The target is the sulfur carrier subunit of molybdopterin synthase from an archaeon of the Thermoproteota, possibly a single domain of the full protein. Proteins of this family carry the sulfur used to build the molybdenum cofactor. The binder is a nanobody. Every structure and every binding outcome on this page is computed, and nothing here has been measured.

Target sequence: MPLVKVKLYMSFREIAGSEEISLYLPDGATVADMLEEISKELPELGRRIEKEDYILMKGGRWPKPHEKLSEGDEFALFPPVGGGSPEVL
Starting nanobody: DVQLQESGGGLVQAGGSLRLSCAASGSLSDFFTVGWWRQAPGKEREFVARIVSGRTIHLADSVKGRFTISIDSAENTLALQMNRLKPEDTAVYYCFAKLYGKYWGQGTQVTVSS

Folding the sequences together gives this model.
């Protein structure tokens, strides 16, 4: 069961009450599965994820949803920068 | 950079059907979410249908039982099959994709006449 860490930034820290969260996931779990698990454990953050109001990074790059998780993986999760607009519509 | 292009809009009588397609410059399986939103004159853009992580389908209550969303992996297109169309379905329909950010197509007009 890989252990992954998700660092939280800006308002997401306040929503979670922490600067990071740690997750155990089954072997073969993907980045998409990680987001689903976050949504289960932290429903208020899960609502932001469902609305597509987040940015997810792994190191300096953008992970793909089907990418498999490895032990010790670290991600950054934060709201969209630039005024929190629900996007450009 | 992700580019999305809709097609298949047009004028149709109430009760009729239309099929919208959206071509993407990247593999649709690489997106966290792909879907359709619409905007009627004088209204805000609203959710219609989406596929999350290539697996989970969500439909707005107003279109359940009438609209079907699917991905054609061989053609790399997102489709919205719209059946039993009503005048209130008249709107510009936008293809949407979420990768690291949000991406929108330019929209395709659907007009349902009574």
């Amino acid at each position: 069961m890989p252990l992954v860490k998700v660092k939280l930034y800006m308002s997401f820290r306040e929503i979670a009450g922490s600067e990071e969260i740690s997750l155990y996931l089954p072997d073969g779990a993907t980045v998409a599965d990680m987001l689903e698990e976050i949504s289960k454990e932290l429903p208020e953050l899960g609502r932001r994820i469902e609305k597509e109001d987040y940015i997810l990074m792994k190191g300096g790059r953008w992970p793909k949803p089907h990418e498999k998780l490895s032990e010790g993986d670290e991600f950054a999760l934060f709201p969209p920068v630039g005024g929190g607009s629900p996007e450009v519509l | 950079d992700v580019q999305l292009q809709e097609s298949g809009g047009g004028l149709v009588q109430a009760g009729g059907s239309l099929r919208l397609s959206c071509a993407a410059s990247g593999s649709l399986s690489d997106f966290f979410t792909v879907g359709w939103w619409r905007q009627a004159p004088g209204k805000e853009r609203e959710f219609v249908a989406r596929i999350v992580s290539g697996r989970t389908i969500h439909l707005a209550d107003s279109v359940k039982g009438r609209f079907t969303i699917s991905i054609d992996s061989a053609e790399n297109t997102l489709a919205l099959q719209m059946n039993r169309l009503k005048p209130e379905d008249t709107a510009v329909y936008y293809c949407f994709a979420k990768l690291y950010g949000k991406y929108w197509g330019q929209g395709t007009q659907v007009t349902v006449s009574s």

Residues are numbered sequentially along each chain shown, so the nanobody numbers do not follow an antibody numbering scheme.

The site on the target combines two kinds of surface. One is acidic: D33 and E36 on a helix, E50 at the end of another helix, and E52 and D53 in the loop after it. The other is more hydrophobic: V31, L35 and L56, together with the loop residues W62, P63 and P65. K64 adds a positive charge beside the prolines. The starting nanobody has no reliable predicted pose here, so its own contacts cannot be described. Each candidate below is one change to the best design so far, called the parent.

## Candidate 1: T33→A

T33 sits in CDR1 of the binder. It is a small polar residue, and with no trustworthy starting pose, its contacts are unknown.

Checked in silico, T33→A looks like a binder upgrade, and it becomes the parent. In the new model, A33 rests against the target's E52. A smaller, nonpolar side chain may simply fit better here, but with no earlier pose to compare, that is a tentative reading.

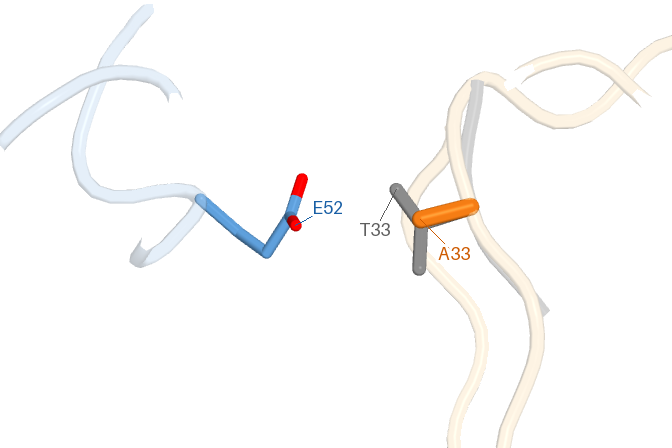
Close-up of T33→A beside the target's E52, with the old side chain in gray, the new one in orange and the target's residues in blue. Only one of the repeated predictions is pictured each time, with dashes for its possible hydrogen bonds; only those that persist from model to model count as bonds in the text.

## Candidate 2: S53→Y

S53 is in CDR2, facing the target's helix. In the parent it only grazes A32 and P65 of the target.

With S53→Y, the binder may well bind the target far more avidly, by prediction. The change is kept, and the parent now carries A33 and Y53. Y53 lies against A32, L35 and E36. The likely reason is size: a large aromatic side chain covers helix surface that serine is too small to reach.

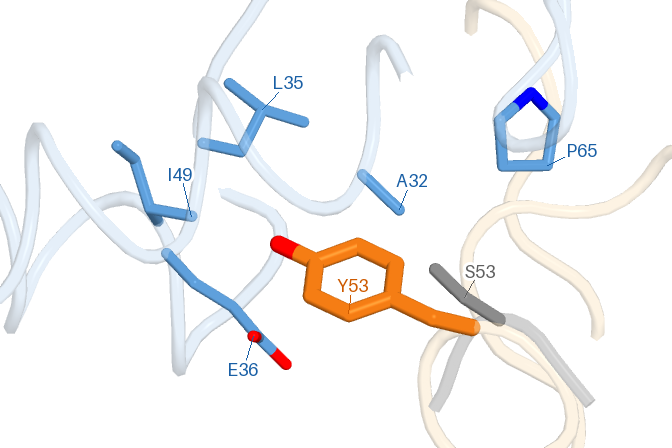
Close-up of S53→Y with the target's A32, L35, E36, I49 and P65.

## Candidate 3: Y100→S

Y100 is in CDR3, where its aromatic side chain sits against the target's W62.

Following Y100→S, the complex with the target is predicted to be much less stable, so the parent stays as it is. S100 still touches W62, but with a far smaller side chain. The loss probably reflects the missing aromatic ring, which gave W62 a broad partner.

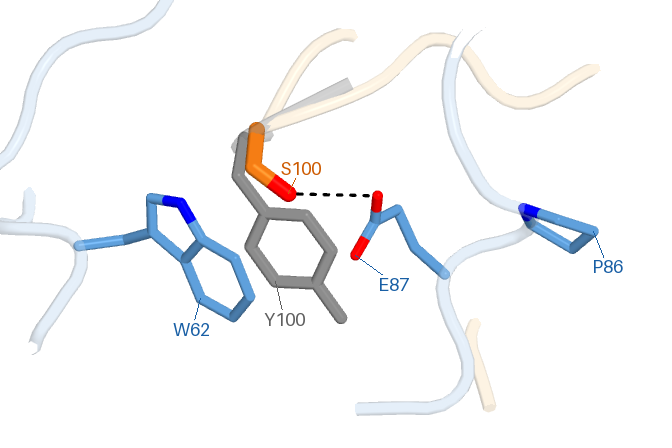
Close-up of Y100→S with the target's W62, P86 and E87.

## Candidate 4: F32→T

F32 in CDR1 has the widest reach of any binder side chain examined here. It contacts V31, L35, L56, P63, K64 and P65 of the target.

F32→T likely disfavors complex formation, and the predicted loss is large. The parent is unchanged. The variant no longer gives a dependable pose, so there are no new contacts to read. Threonine is smaller and more polar than phenylalanine, which probably leaves this mostly hydrophobic surface poorly covered.

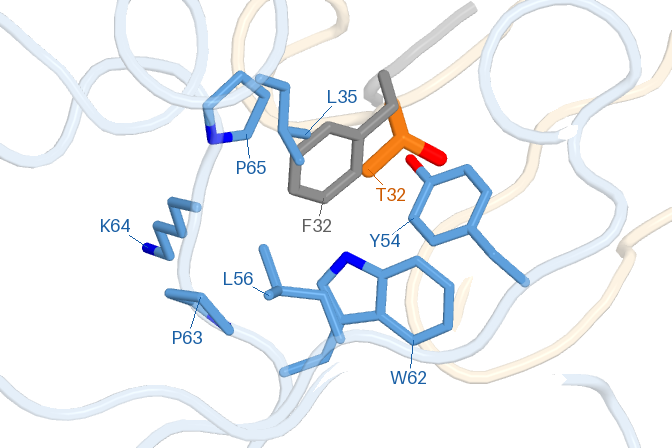
Close-up of F32→T with the target's L35, Y54, L56, W62, P63, K64 and P65.

## Candidate 5: Y100→I

This candidate returns to Y100 and its contact with the target's W62, now with a side chain that is greasy but not aromatic.

The Y100→I variant is built from the same parent. Toward the target, it is predicted to be much the weaker binder, and it is not carried forward. The model does not settle on a credible pose. Hydrophobic character alone does not seem to replace the tyrosine, which again suggests that the aromatic ring matters.

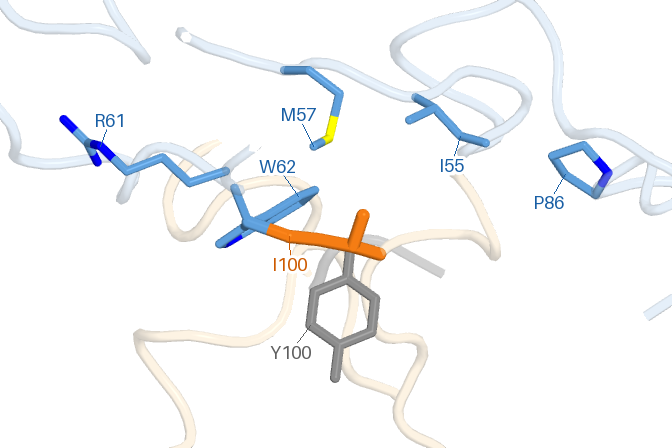
Close-up of Y100→I with the target's I55, M57, R61, W62 and P86.

## Candidate 6: Y100→D

The same CDR3 position now receives a short, negatively charged side chain in place of the tyrosine that meets W62.

Checked in silico, Y100→D looks like a binder downgrade, a plain one, and the parent stands. D100 keeps a contact with W62. The likely cost is once more the lost ring, since aspartate offers the tryptophan much less surface.

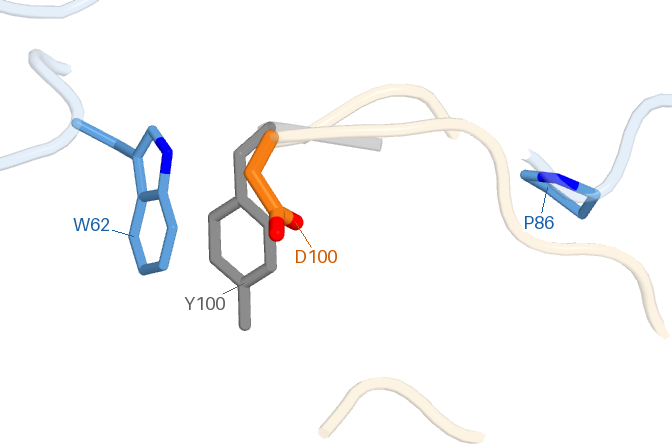
Close-up of Y100→D with the target's W62 and P86.

## Candidate 7: F32→L

F32, with its broad contact across V31, L35, L56 and the P63 to P65 stretch of the target, is swapped for another hydrophobic residue.

With F32→L, the binder may well bind the target far less avidly, according to the model. The parent keeps F32. No reliable pose survives the change. Leucine is hydrophobic too, so the problem is probably its smaller size and lack of a ring.

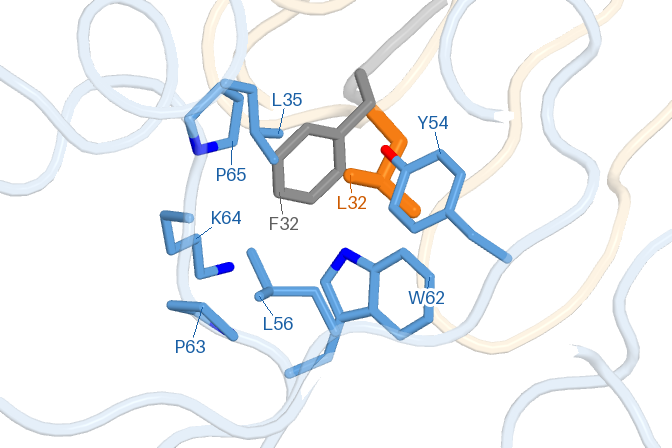
Close-up of F32→L with the target's L35, Y54, L56, W62, P63, K64 and P65.

## Candidate 8: R50→K

R50 is in CDR2, over the acidic end of the site. Its side chain hydrogen-bonds to the backbone of the target's E50 and forms a salt bridge with E52.

Following R50→K, the complex with the target is predicted to be much more stable. The change is kept, and the parent now carries A33, K50 and Y53. K50 makes the same hydrogen bond and the same salt bridge as the arginine did. The positive charge is clearly preserved, but the listed contacts do not explain so large a gain.

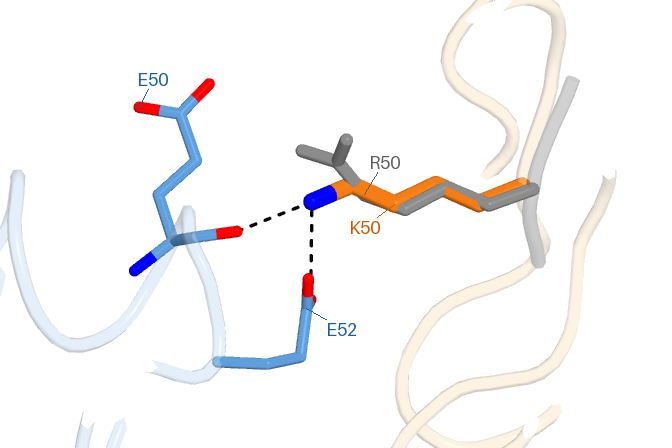
Close-up of R50→K with the target's E50 and E52.

## Candidate 9: K98→I

K98 in CDR3 lies against E52 and Y54 of the target, and its side chain hydrogen-bonds to the backbone of Y54.

K98→I likely disfavors complex formation, with a large predicted loss, and the parent is unchanged. The pose is no longer dependable. Isoleucine has neither the charge to suit E52 nor a polar group to hydrogen-bond with Y54, which is the probable cause.

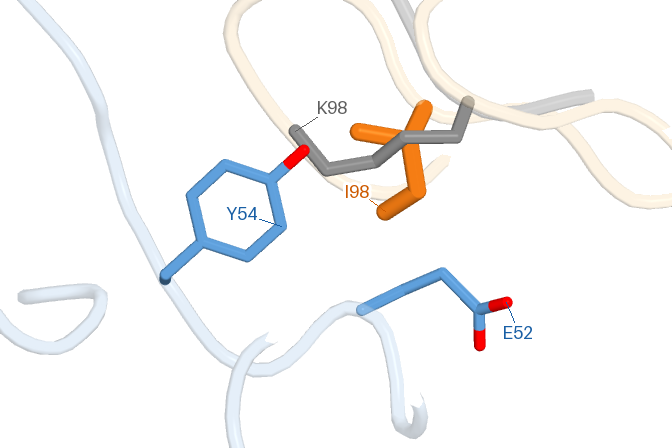
Close-up of K98→I with the target's E52 and Y54.

## Candidate 10: Y100→D

This is the change from candidate 6, now tried on a parent that has K50 instead of R50. Y100 still sits against the target's W62.

The Y100→D variant, built from this newer parent, is predicted to be neither stronger nor weaker toward the target. Y100 stays. D100 touches W62, as it does in the earlier test. The effect of aspartate may therefore depend on the rest of the binder, though the contacts do not show how.

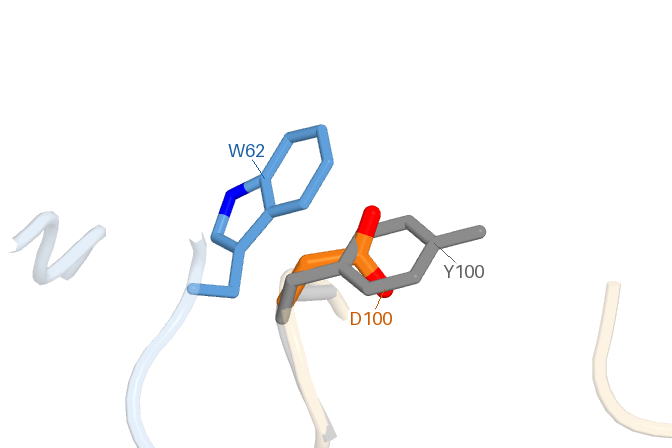
Close-up of Y100→D, on the parent with K50, beside the target's W62.

## Candidate 11: V52→Y

V52 is a CDR2 residue with little direct role: it makes only a marginal contact with the target's E52.

Checked in silico, V52→Y looks like a severe binder downgrade, and the parent keeps V52. Y52 actually gains contacts, lying against E50 and hydrogen-bonding to its backbone. Those gains do not explain the result. One possibility is that the much bulkier side chain disturbs better contacts nearby.

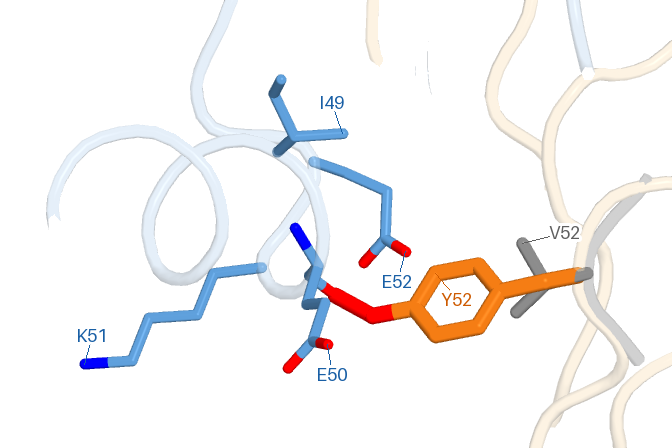
Close-up of V52→Y with the target's I49, E50, K51 and E52.

## Candidate 12: R55→T

R55, also in CDR2, forms salt bridges with D33 and E36 on the target's helix.

With R55→T, the binder may well bind the target less avidly, a plain predicted loss, so R55 remains in the parent. T55 has no lasting contact with the target. Threonine is uncharged, so the attraction to the two acidic residues is probably what goes missing.

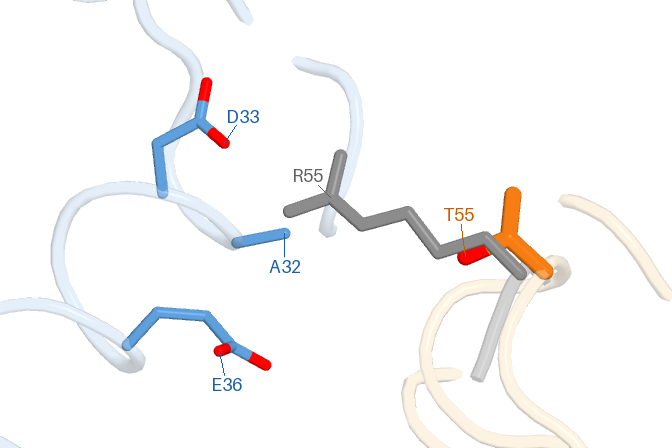
Close-up of R55→T with the target's A32, D33 and E36.

## Candidate 13: K98→P

K98, which contacts E52 and Y54 of the target and hydrogen-bonds to the backbone of Y54, is replaced by a rigid, uncharged residue.

Following K98→P, the complex with the target is predicted to be much less stable, and the parent is kept. The variant has no trustworthy pose of its own. Like isoleucine, proline lacks the positive charge and the hydrogen-bonding side chain of lysine, so the same explanation probably applies.

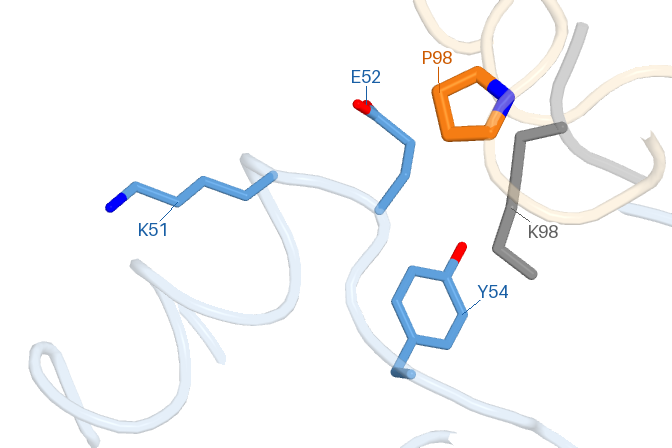
Close-up of K98→P, with the variant laid onto the earlier design's pose, beside the target's K51, E52 and Y54.

## Candidate 14: Y100→R

The tyrosine that meets the target's W62 is exchanged for a long, positively charged side chain.

Y100→R likely disfavors complex formation, and strongly so by prediction. Y100 is retained. R100 still reaches W62, so length is not the obvious problem. Arginine lacks an aromatic ring, and its charge may also be unwelcome with the target's R61 and K64 close by in sequence.

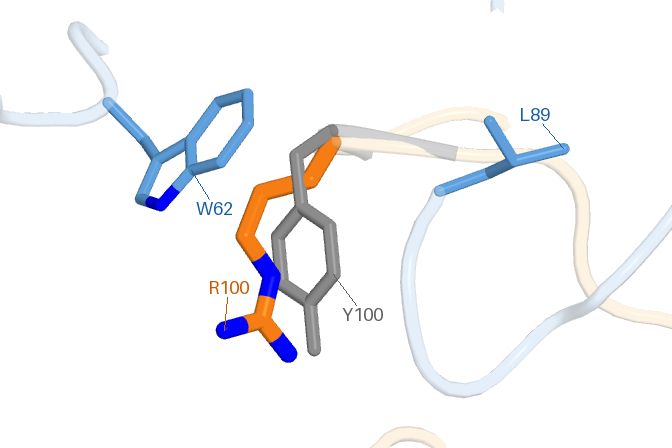
Close-up of Y100→R with the target's W62 and L89.

## Candidate 15: F31→Y

F31 is the CDR1 neighbor of F32, but it has only a faint contact with the target's P65.

The F31→Y variant is built from the unchanged parent. Toward the target, it is predicted to be neither stronger nor weaker, and F31 stays. Y31 has the same faint contact with P65. A side chain this marginal to the interface probably has little influence when one aromatic replaces another.

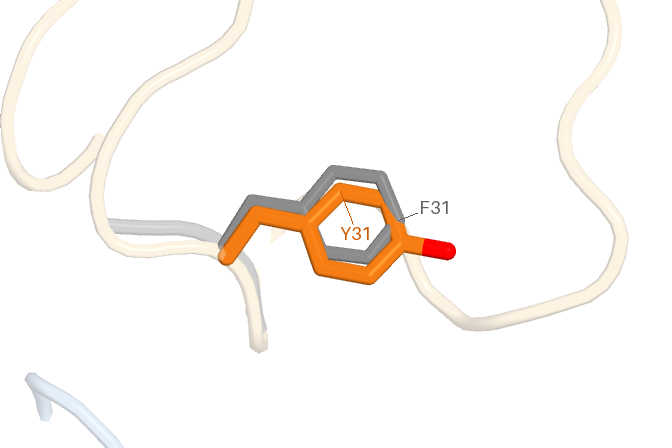
Close-up of F31→Y, where no target residue is close enough to be drawn.

## Candidate 16: Y53→S

This change undoes candidate 2 in the current parent. Y53 lies against A32, L35 and E36 of the target.

Checked in silico, Y53→S looks like a large binder downgrade, so Y53 stays. S53 falls back to slight contact with A32 and P65. The likely reason mirrors the earlier one: serine is too small to cover the helix.

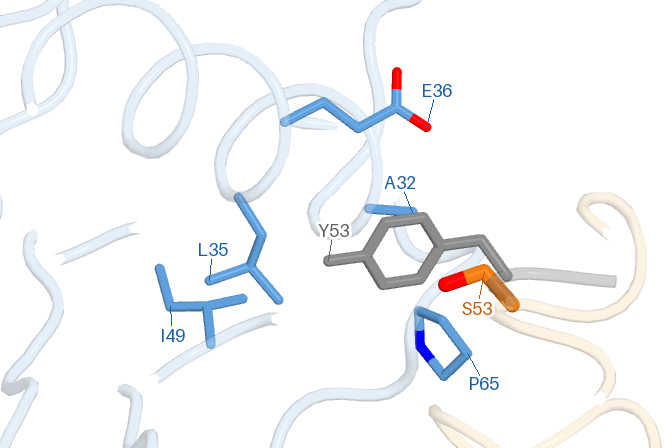
Close-up of Y53→S with the target's A32, L35, E36, I49 and P65.

## Candidate 17: F96→Y

F96 is in CDR3 and rests against the target's E52.

With F96→Y, the binder may well bind the target just as before, by prediction, and the parent keeps F96. Y96 forms a hydrogen bond to E52. The added hydroxyl brings a polar contact, but it probably adds little where E52 already has several binder partners.

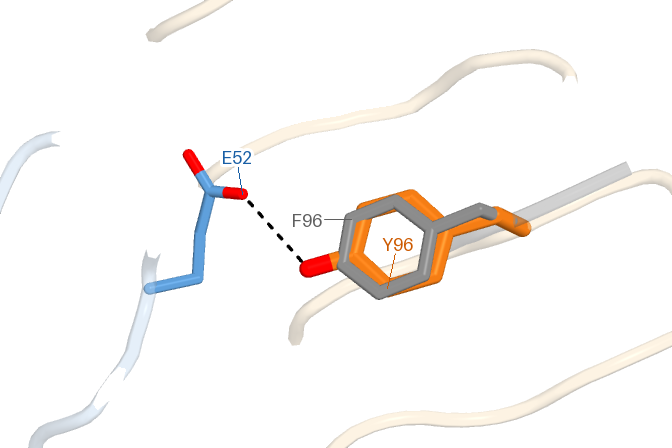
Close-up of F96→Y beside the target's E52.

## The best design

The best design is the parent left standing after candidate 17. It differs from the starting nanobody by T33→A, R50→K and S53→Y, and it is predicted to bind far better, with a confident modelled interface.

Final nanobody: DVQLQESGGGLVQAGGSLRLSCAASGSLSDFFAVGWWRQAPGKEREFVAKIVYGRTIHLADSVKGRFTISIDSAENTLALQMNRLKPEDTAVYYCFAKLYGKYWGQGTQVTVSS

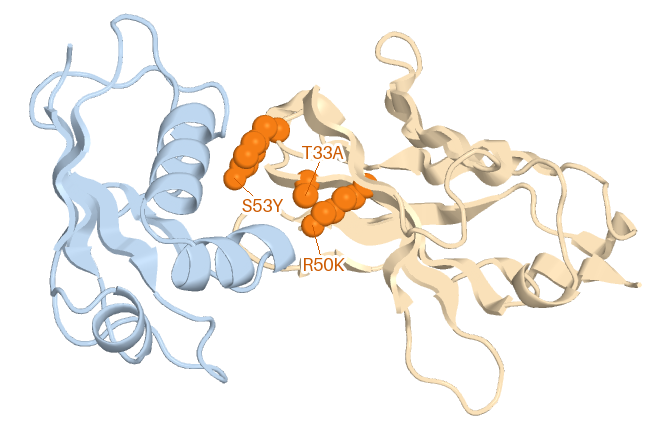
The whole final complex, with the target in pale blue, the binder in pale orange and the side chains that differ from the start shown as orange spheres.

## What this target wants from a binder

The predictions favor large aromatic side chains over the hydrophobic part of the site. Position 32 needs phenylalanine: both threonine and leucine cost the pose. Position 53 favors tyrosine over serine, in both directions of the test. At position 100, tyrosine is the safest partner for W62. Serine, isoleucine and arginine all do much worse, while aspartate is worse in one parent and about even in another.

The acidic part calls for positive charge. K50 pairs with E52, K98 meets E52 and Y54, and R55 pairs with D33 and E36. Uncharged replacements at 98 and 55 are predicted to hurt. At 50, lysine is much preferred to arginine, for reasons the contacts leave open. K102, never varied, adds a salt bridge with D53, and D30, also untested, pairs with K64.

Some positions ask for restraint. Alanine is favored over threonine at 33, and a bulky tyrosine at 52 is best avoided even though it gains contacts. Positions 31 and 96 accept either phenylalanine or tyrosine, so they offer little to gain from that swap.